User: Which surface of the colicin immunity protein from Clostridium does this antibody Fv cover, and with what?
Target: MNNKLSREELIDLVNIIMNSGVDSKTGKEYTDSEVIRMVQIFESNITSPDGSDLIFYPDLCGLKIDASAEEIVDAGLNYKAGENN
Starting antibody, heavy chain (HC) and light chain (LC): VH: EVQLVESGGALVQPGRSLRLSCAASGFTFSSYSMHWVRQAPGKGLEWVSGISSKGTSAGYADSVKGRFTISRDNAKNSLYLQVNSLRAEDTALYYCVKKGVTYYDSEGTPVYSVYWGQGTLVTVSS VL: DIVMTQFPLSLPVTPGEPASISCRSSQSPSESRHPILVDWYLQKPGQSPQLLIYLTSVRASGVPDRFSGSGSGTDFTLKISRVEAEDVGVYYCMQRGTPPTFGQGTRLEIK

A model of the two together, with the target as the first chain:
Amino acid sequence: MNNKLSREELIDLVNIIMNSGVDSKTGKEYTDSEVIRMVQIFESNITSPDGSDLIFYPDLCGLKIDASAEEIVDAGLNYKAGENN
Amino acid sequence: EVQLVESGGALVQPGRSLRLSCAASGFTFSSYSMHWVRQAPGKGLEWVSGISSKGTSAGYADSVKGRFTISRDNAKNSLYLQVNSLRAEDTALYYCVKKGVTYYDSEGTPVYSVYWGQGTLVTVSS
Amino acid sequence: DIVMTQFPLSLPVTPGEPASISCRSSQSPSESRHPILVDWYLQKPGQSPQLLIYLTSVRASGVPDRFSGSGSGTDFTLKISRVEAEDVGVYYCMQRGTPPTFGQGTRLEIK
Repeated sequence: MNNKLSREELIDLVNIIMNSGVDSKTGKEYTDSEVIRMVQIFESNITSPDGSDLIFYPDLCGLKIDASAEEIVDAGLNYKAGENN
Repeated sequence: EVQLVESGGALVQPGRSLRLSCAASGFTFSSYSMHWVRQAPGKGLEWVSGISSKGTSAGYADSVKGRFTISRDNAKNSLYLQVNSLRAEDTALYYCVKKGVTYYDSEGTPVYSVYWGQGTLVTVSS
Repeated sequence: DIVMTQFPLSLPVTPGEPASISCRSSQSPSESRHPILVDWYLQKPGQSPQLLIYLTSVRASGVPDRFSGSGSGTDFTLKISRVEAEDVGVYYCMQRGTPPTFGQGTRLEIK
């Protein structure tokens, strides 16, 4: 895909990043350069200004420290500026 | 233009308290996490504390846990650090930091930037 | 907390020559489920820190291409292909994590 990923593809991507570059579904191991690219792809596919902090520091982004890939992706895709906070 | 202006640093005796402030402008303050980083004279950088964009979550370095409290007022575009039970080792220049987030410029290009204020000096001396 | 250790602490360089600064992490926190990624900062004399490299190897906007970052696992490197006078200052690595932590700094000087 041309960097446009579905919600489910983003969840898979974040799971790989969170598993240190190993796809738990297939056992495939990605290089560190490939994982860095996946972080950039994640950032380009979300609207949240928190960016990759959703992965690396989720509790600072209003998520739990053990947030799931689903929660991370949904926070990234469903960002709403100006929401009552 | 993003601006971060710290204030509230002073010369104080050990055991005293201060409230540090950071006035933010040039961005949507309520959308970003904010951080305090300090630098003791002639020494390196130390992350001190961070707070979520909504102010609902906060983190602290072990060296300041239980003594420092980070807070924010999104209506006033202001970040705060309450620094209690100050010790000599808390002597430092305290920076307000808008940590990196990806945003898109006018041409749609993603940009990652980190902004630092000029700092406010806390000196703890007996 | 993850400890970031930099080498060397002081780095005198002749202008036009390459420079290399290393940074090593102690380990990820037990609850961390991601690789160690580092950002590199330069603090020029009398200034606040400025970002050079993020995500280990991605150059920040406006940073000259003579700066590059690399690394994996626990070992990370910042390289300057040809040092210029404006590169003088203290370089810090910082790991992304909970909480973020900085190396102790590397002072780059023109000799």

Advisor: It covers a mostly helical face. The target's I36, V39, F56 and Y57 form a greasy, partly aromatic patch, ringed by the acids D32, E43, D53 and D59, with loops around P49 and Y79 at the edge. LC H34 and L37 pack on F56, LC L55 on V39 and Q40, and LC T98 and P100 on Y57. LC R96 hydrogen-bonds to S52. On the heavy side, Y32 and V101 pack on P49, W47 packs on Y57, T102 hydrogen-bonds to E43, and S31 to Y79. Residues are numbered straight along each chain. The structures and the binding outcomes discussed here all come from computation; none was measured.

User: Take that starting antibody as the reference. Does HC S33P, HC G59A and LC L37R make it a better binder?

Advisor: No, a much worse one, by prediction. In the reference, HC S33 sits lightly near the target's D53 and L60, HC G59 near Y57, and LC L37 packs on F56. The mutant gives no trustworthy placement, so its new contacts can't be read. One likely factor is LC R37, which puts a charge where a greasy side chain met an aromatic ring. The reference stays.

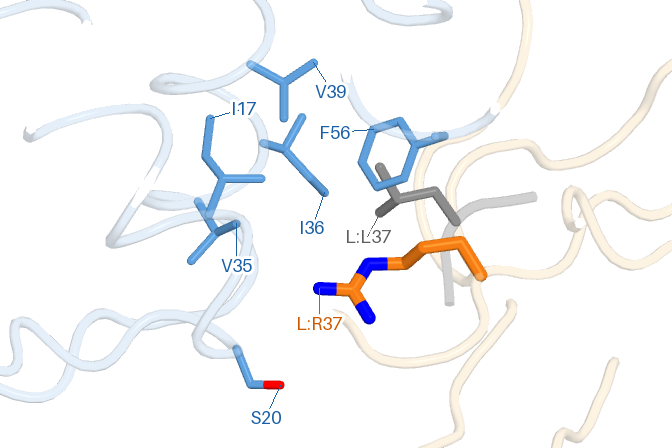
LC L37R, with the old side chain in gray, the new one in orange and target residues including I36, V39 and F56 in blue. In every panel, a dashed line is a polar contact in that particular model; the text counts only contacts that most of the models share.

User: Explain what HC S52Y, HC K54Y and LC R33I do to the binding of the reference.

Advisor: They are predicted to impair it badly. HC S52 lightly touches the target's L60, HC K54 lies near E83 and N85, and LC R33 brushes I17, M18 and N19. Again the modelled complex doesn't settle. Two positive charges are gone from a binder facing an acidic target, which may contribute, but the three changes can't be separated. The reference is unchanged.

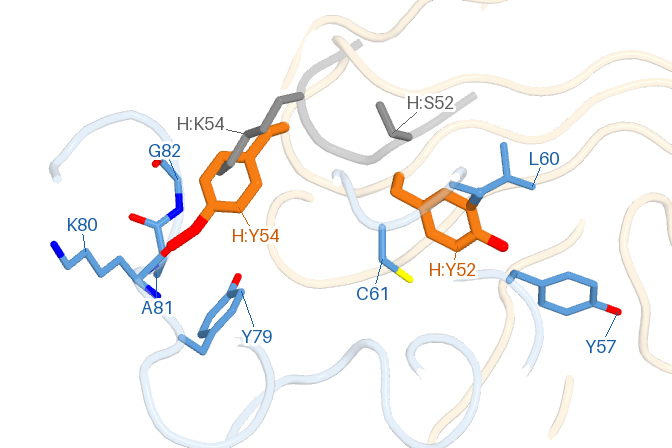
HC K54Y and HC S52Y, beside target residues including L60, C61 and Y79.

User: Is the LC H34K, V58Q and P99M mutant predicted to be a weaker binder than the reference, or a stronger one?

Advisor: Weaker, according to the prediction. Yet contacts are gained: LC K34 still packs on the target's F56 and adds a hydrogen bond to the backbone of I55, while LC Q58 packs on I36 and hydrogen-bonds to Q40. LC M99 finds no steady partner. Elsewhere, HC W47 and LC T98 both let go of Y57, and that lost packing may outweigh the new polar contacts. The reference is kept.

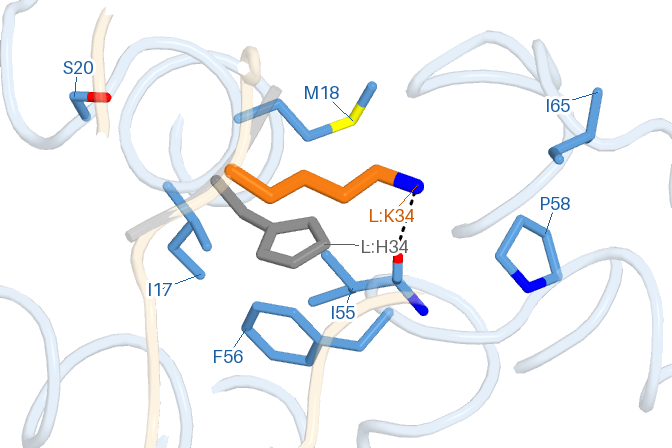
LC H34K, with target residues including I55 and F56.

User: Does HC Y32W, HC S53A and LC L37Y make it a better binder?

Advisor: No, it comes out about the same in the predictions. HC W32 keeps only a light touch on the target's P49, where Y32 packed, but HC A53 now packs there. LC Y37 reaches I36 and V39 as well as F56. Losses and gains may roughly cancel. With no clear advantage, none of these changes is carried forward.

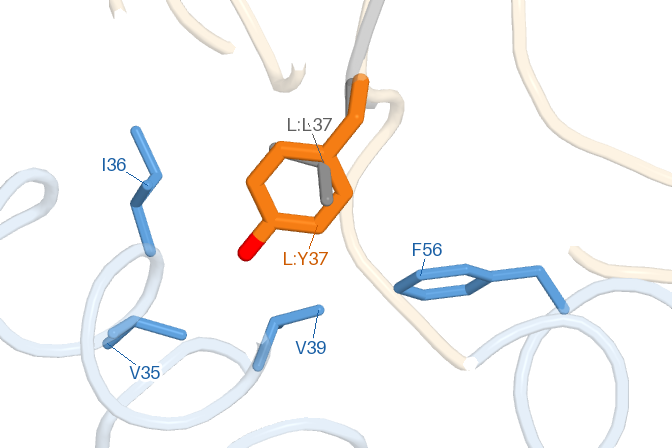
LC L37Y, against target residues V35, I36, V39 and F56.

User: Explain what HC G50N, LC S57N and LC G97F do to binding.

Advisor: The prediction is a large loss. HC G50 lies close to the target's L60, LC S57 close to I36, and LC G97 close to F56 and Y57, all with light contacts only. The mutant has no reliable modelled placement. Two glycines gain side chains here, one of them large, so crowding is a plausible cause. The reference stays as it was.

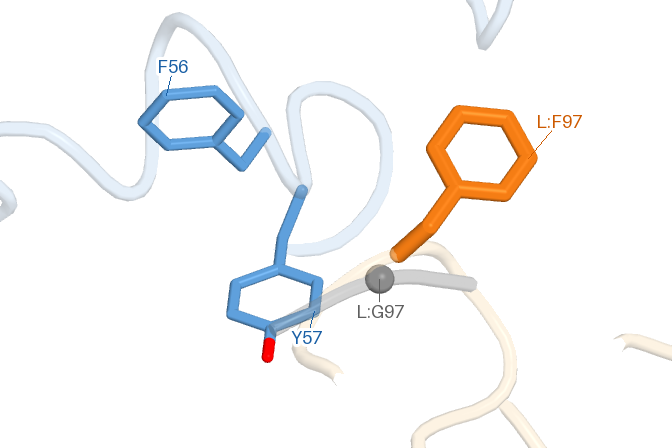
LC G97F, near target residues F56 and Y57.

User: Is the HC S52N, HC T109I and LC T98S mutant predicted to be a weaker binder, or a stronger one?

Advisor: Stronger, most likely. LC S98 still packs on the target's Y57, and now hydrogen-bonds to D59 and pairs backbone to backbone with F56. HC N52 touches L60 as lightly as S52 did, and HC I109, like T109, has no steady contact. The contacts therefore point to the smaller hydroxyl side chain at LC 98, though no mutant tests it alone. All three changes enter the new reference.

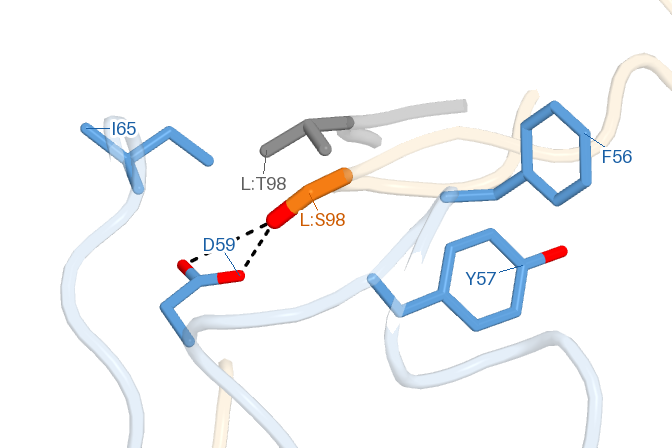
LC T98S, with target residues F56, Y57, D59 and I65.

User: On that new reference, does HC K99H, LC R33F and LC M94L make a better binder?

Advisor: No, a far worse one in the predictions. HC K99 forms a salt bridge with the target's D53; H99 keeps only a hydrogen bond and packing. LC R33 hydrogen-bonds to the backbone of I65 and A67 and packs on D66, while F33 merely grazes M18 and I65. LC 94 has no steady contact either way. The likely reason is the loss of positive charge beside acidic residues. The reference holds.

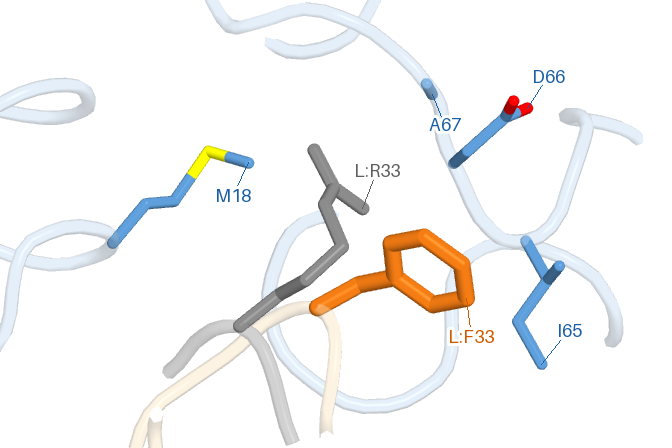
LC R33F, around target residues M18, I65, D66 and A67.

User: Explain what HC I51T, LC H34Y and LC S98A do to binding.

Advisor: They are expected to impair it severely. HC I51 only skims the target's L60, but LC H34 packs on F56, and LC S98 holds hydrogen bonds to D59 and to the backbone of F56. The mutant's placement can't be trusted, so nothing can be said of new contacts. Alanine has no hydroxyl to bond with D59, which may be part of the loss. The reference is retained.

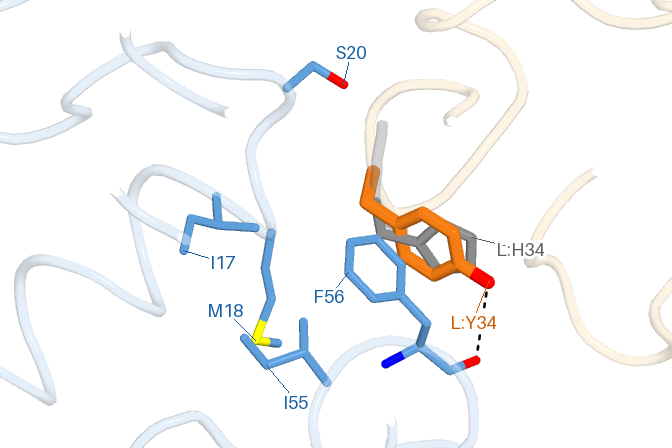
LC H34Y, next to target residues including I55 and F56.

User: Is the LC L55Y, G97M and P100M mutant predicted to be a weaker binder, or a stronger one?

Advisor: Much weaker, the predictions say. LC L55 packs on the target's I36, V39 and Q40, P100 packs on Y57, and G97 sits lightly by F56 and Y57. No dependable arrangement emerges for the mutant. All three new side chains are bulkier, so a poorer fit against the patch is a reasonable guess. No change is kept.

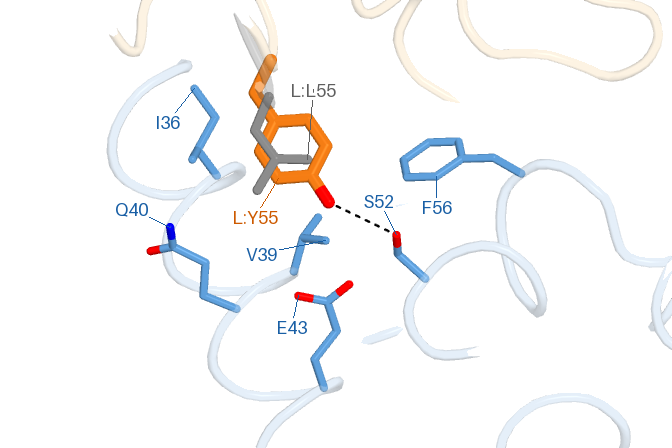
LC L55Y, facing target residues including I36, V39 and Q40.

User: Does HC N52S, HC E107Y and LC L37F make it a better binder?

Advisor: No, it's predicted to be no different. HC S52 touches the target's L60 as lightly as N52 does, and HC 107 has no steady contact before or after. LC F37 packs on I36 and V39 as well as F56, but LC S72 loses its hydrogen bond to D32, and LC P35 shifts from F56 to S20. The extra greasy contact may simply be offset. The reference remains, with HC N52 and LC L37.

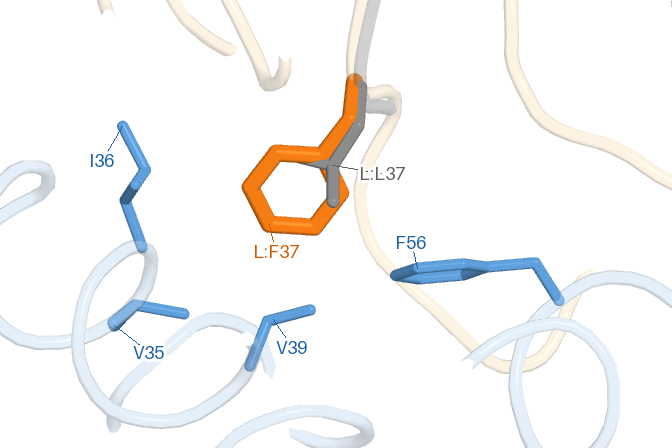
LC L37F, against target residues V35, I36, V39 and F56.

User: Explain what LC L55V, G97E and S98P do to binding.

Advisor: They cause a steep predicted loss. LC V55 only grazes the target's I36 and V39, where L55 packed. LC E97 lightly touches Y57. LC P98 packs on Y57 and I65 but loses the hydrogen bonds to D59 and F56. HC K99 also loses its salt bridge with D53, although HC N52 gains packing on L60 and C61. The shorter valine and the missing serine hydroxyl could both matter. The reference stands.

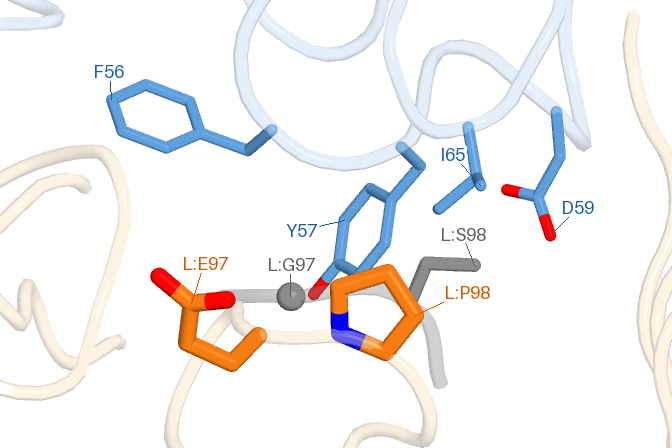
LC S98P and LC G97E, with target residues F56, Y57, D59 and I65.

User: Is the HC Y103E, LC V58I and LC G97S mutant predicted to be a weaker binder, or a stronger one?

Advisor: Stronger, by prediction. LC I58 packs on the target's I36 and Q40, which V58 barely met; the longer greasy side chain is a likely help. LC S97 stays as lightly placed as G97, and HC E103 has no steady contact. HC V101 gains a backbone pairing with P49, though LC S72 loses its hydrogen bond to D32. All three changes join the reference.

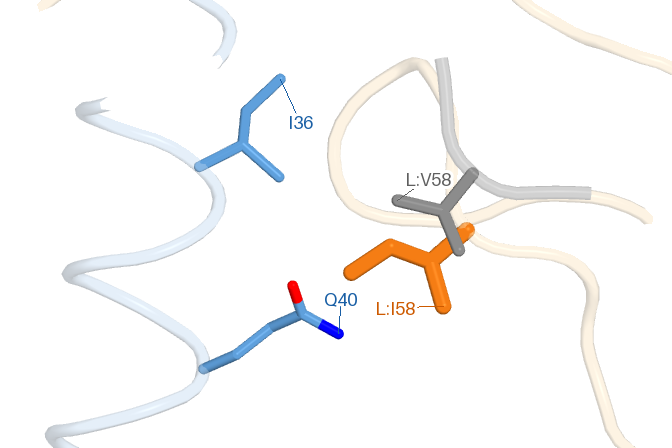
LC V58I, beside target residues I36 and Q40.

User: With those in place, does HC N52S, HC K54D and LC L37F make a better binder?

Advisor: No, a far worse one, the model predicts. HC N52 packs on the target's C61 and G62, and S52 only brushes L60. HC D54 still packs on N84, as K54 did. LC F37 adds V39 to its contacts. HC S57 loses its hydrogen bond to the backbone of D59, and HC V101 its pairing with P49. HC N52S and LC L37F were in an earlier mutant predicted to be neutral, so the swap from positive to negative at HC 54 is the main suspect, though the reference has changed since. It stays put.

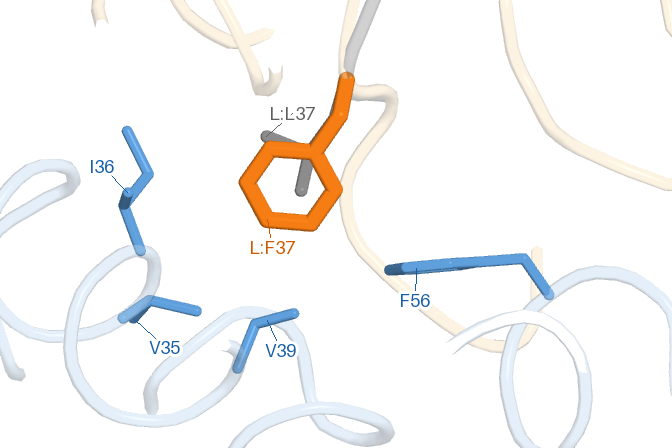
LC L37F in the updated reference, by target residues V35, I36, V39 and F56.

User: Explain what HC S33A, LC L37F and LC T56N do to binding.

Advisor: They are predicted to weaken it greatly. HC A33 loses the light contact S33 had with the target's D50 and L60. LC F37 again adds V39, and LC N56 grazes I36 just as T56 did. HC N52 also stops packing on C61, and HC V101 loses its backbone pairing with P49. These losses fit the result, but the contacts don't show which change sets them off. Nothing is carried forward.

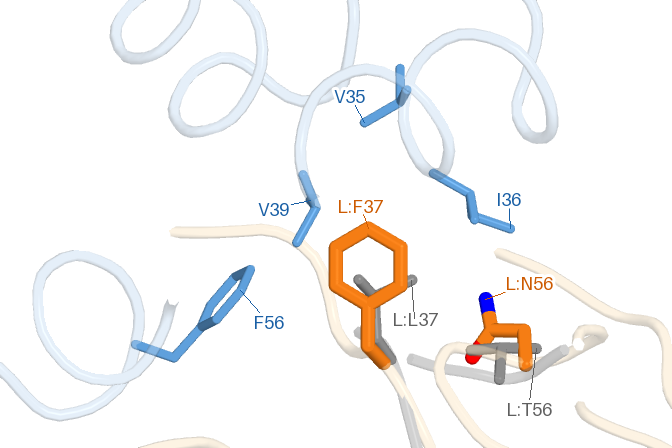
LC L37F and LC T56N, near target residues V35, I36, V39 and F56.

User: Is the HC S31D, HC V101L and LC S57E mutant predicted to be a weaker binder, or a stronger one?

Advisor: Stronger, most likely. HC D31 keeps the hydrogen bond to the target's Y79 and adds packing on Y79 and A81. HC L101 packs on E43 and G51 as well as P49, and keeps the backbone pairing with P49. LC E57 hydrogen-bonds to S33 and packs on S33 and I36, where S57 made only light contact. Longer side chains reaching further would explain this, but credit can't be divided among the three. All of them are carried forward.

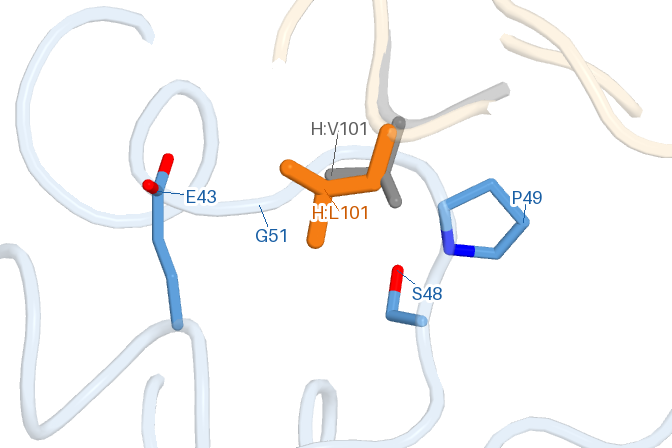
HC V101L, with target residues E43, S48, P49 and G51.

User: So which design comes out on top, and what does it carry?

Advisor: This latest one, predicted to bind far better than the starting antibody, with a confidently modelled interface. It carries HC S31D, S52N, V101L, Y103E and T109I, and LC S57E, V58I, G97S and T98S.
Final design: VH: EVQLVESGGALVQPGRSLRLSCAASGFTFSDYSMHWVRQAPGKGLEWVSGINSKGTSAGYADSVKGRFTISRDNAKNSLYLQVNSLRAEDTALYYCVKKGLTEYDSEGIPVYSVYWGQGTLVTVSS VL: DIVMTQFPLSLPVTPGEPASISCRSSQSPSESRHPILVDWYLQKPGQSPQLLIYLTEIRASGVPDRFSGSGSGTDFTLKISRVEAEDVGVYYCMQRSSPPTFGQGTRLEIK

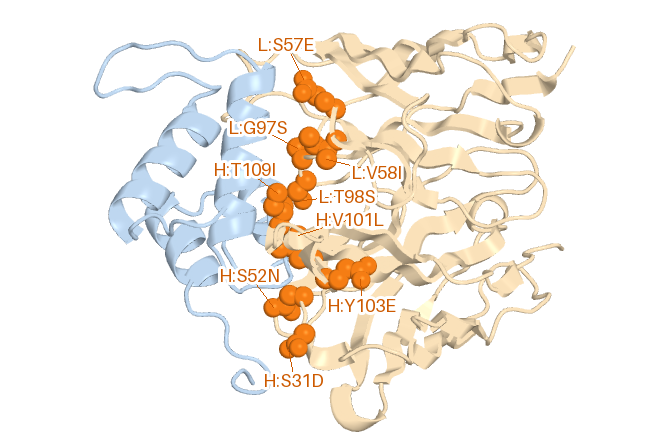
The whole final complex, with the target in pale blue, the binder in pale orange and the side chains that differ from the start as orange spheres.

User: What does this target want from a binder, then?

Advisor: The predictions favor these choices, though changes always came in groups, so each lesson is tentative.

Against the greasy patch, keep LC 55 as leucine, since both tyrosine and valine appeared in much worse mutants. LC 58 seems to suit isoleucine better than glutamine. LC 37 is best left as leucine: tyrosine and phenylalanine each appeared in a mutant that came out level, but phenylalanine was also in two much worse ones, and arginine accompanied a large loss. Keep LC H34 on F56: lysine and tyrosine both came with losses.

Near Y57 and D59, favor serine at LC 98; alanine and proline both came with large losses. Keep LC 97 tiny: serine was accepted, while phenylalanine, methionine and glutamate were all in much worse mutants.

Facing the target's acids, keep the positive charges at HC K54, HC K99, LC R33 and LC R96. LC R96 was never varied, but in the final model it bridges to D53. Acidic side chains can still suit polar spots, as HC D31 by Y79 and LC E57 by S33 suggest.

At the P49 loop, favor leucine at HC 101. Leave HC S33 alone, since proline and alanine both came with large losses; in the final model it hydrogen-bonds to D50.

Above all, avoid bulk at the tight glycines, lost positive charge, and the assumption that more contacts mean stronger predicted binding: the LC H34K mutant gained several and was still predicted to be worse.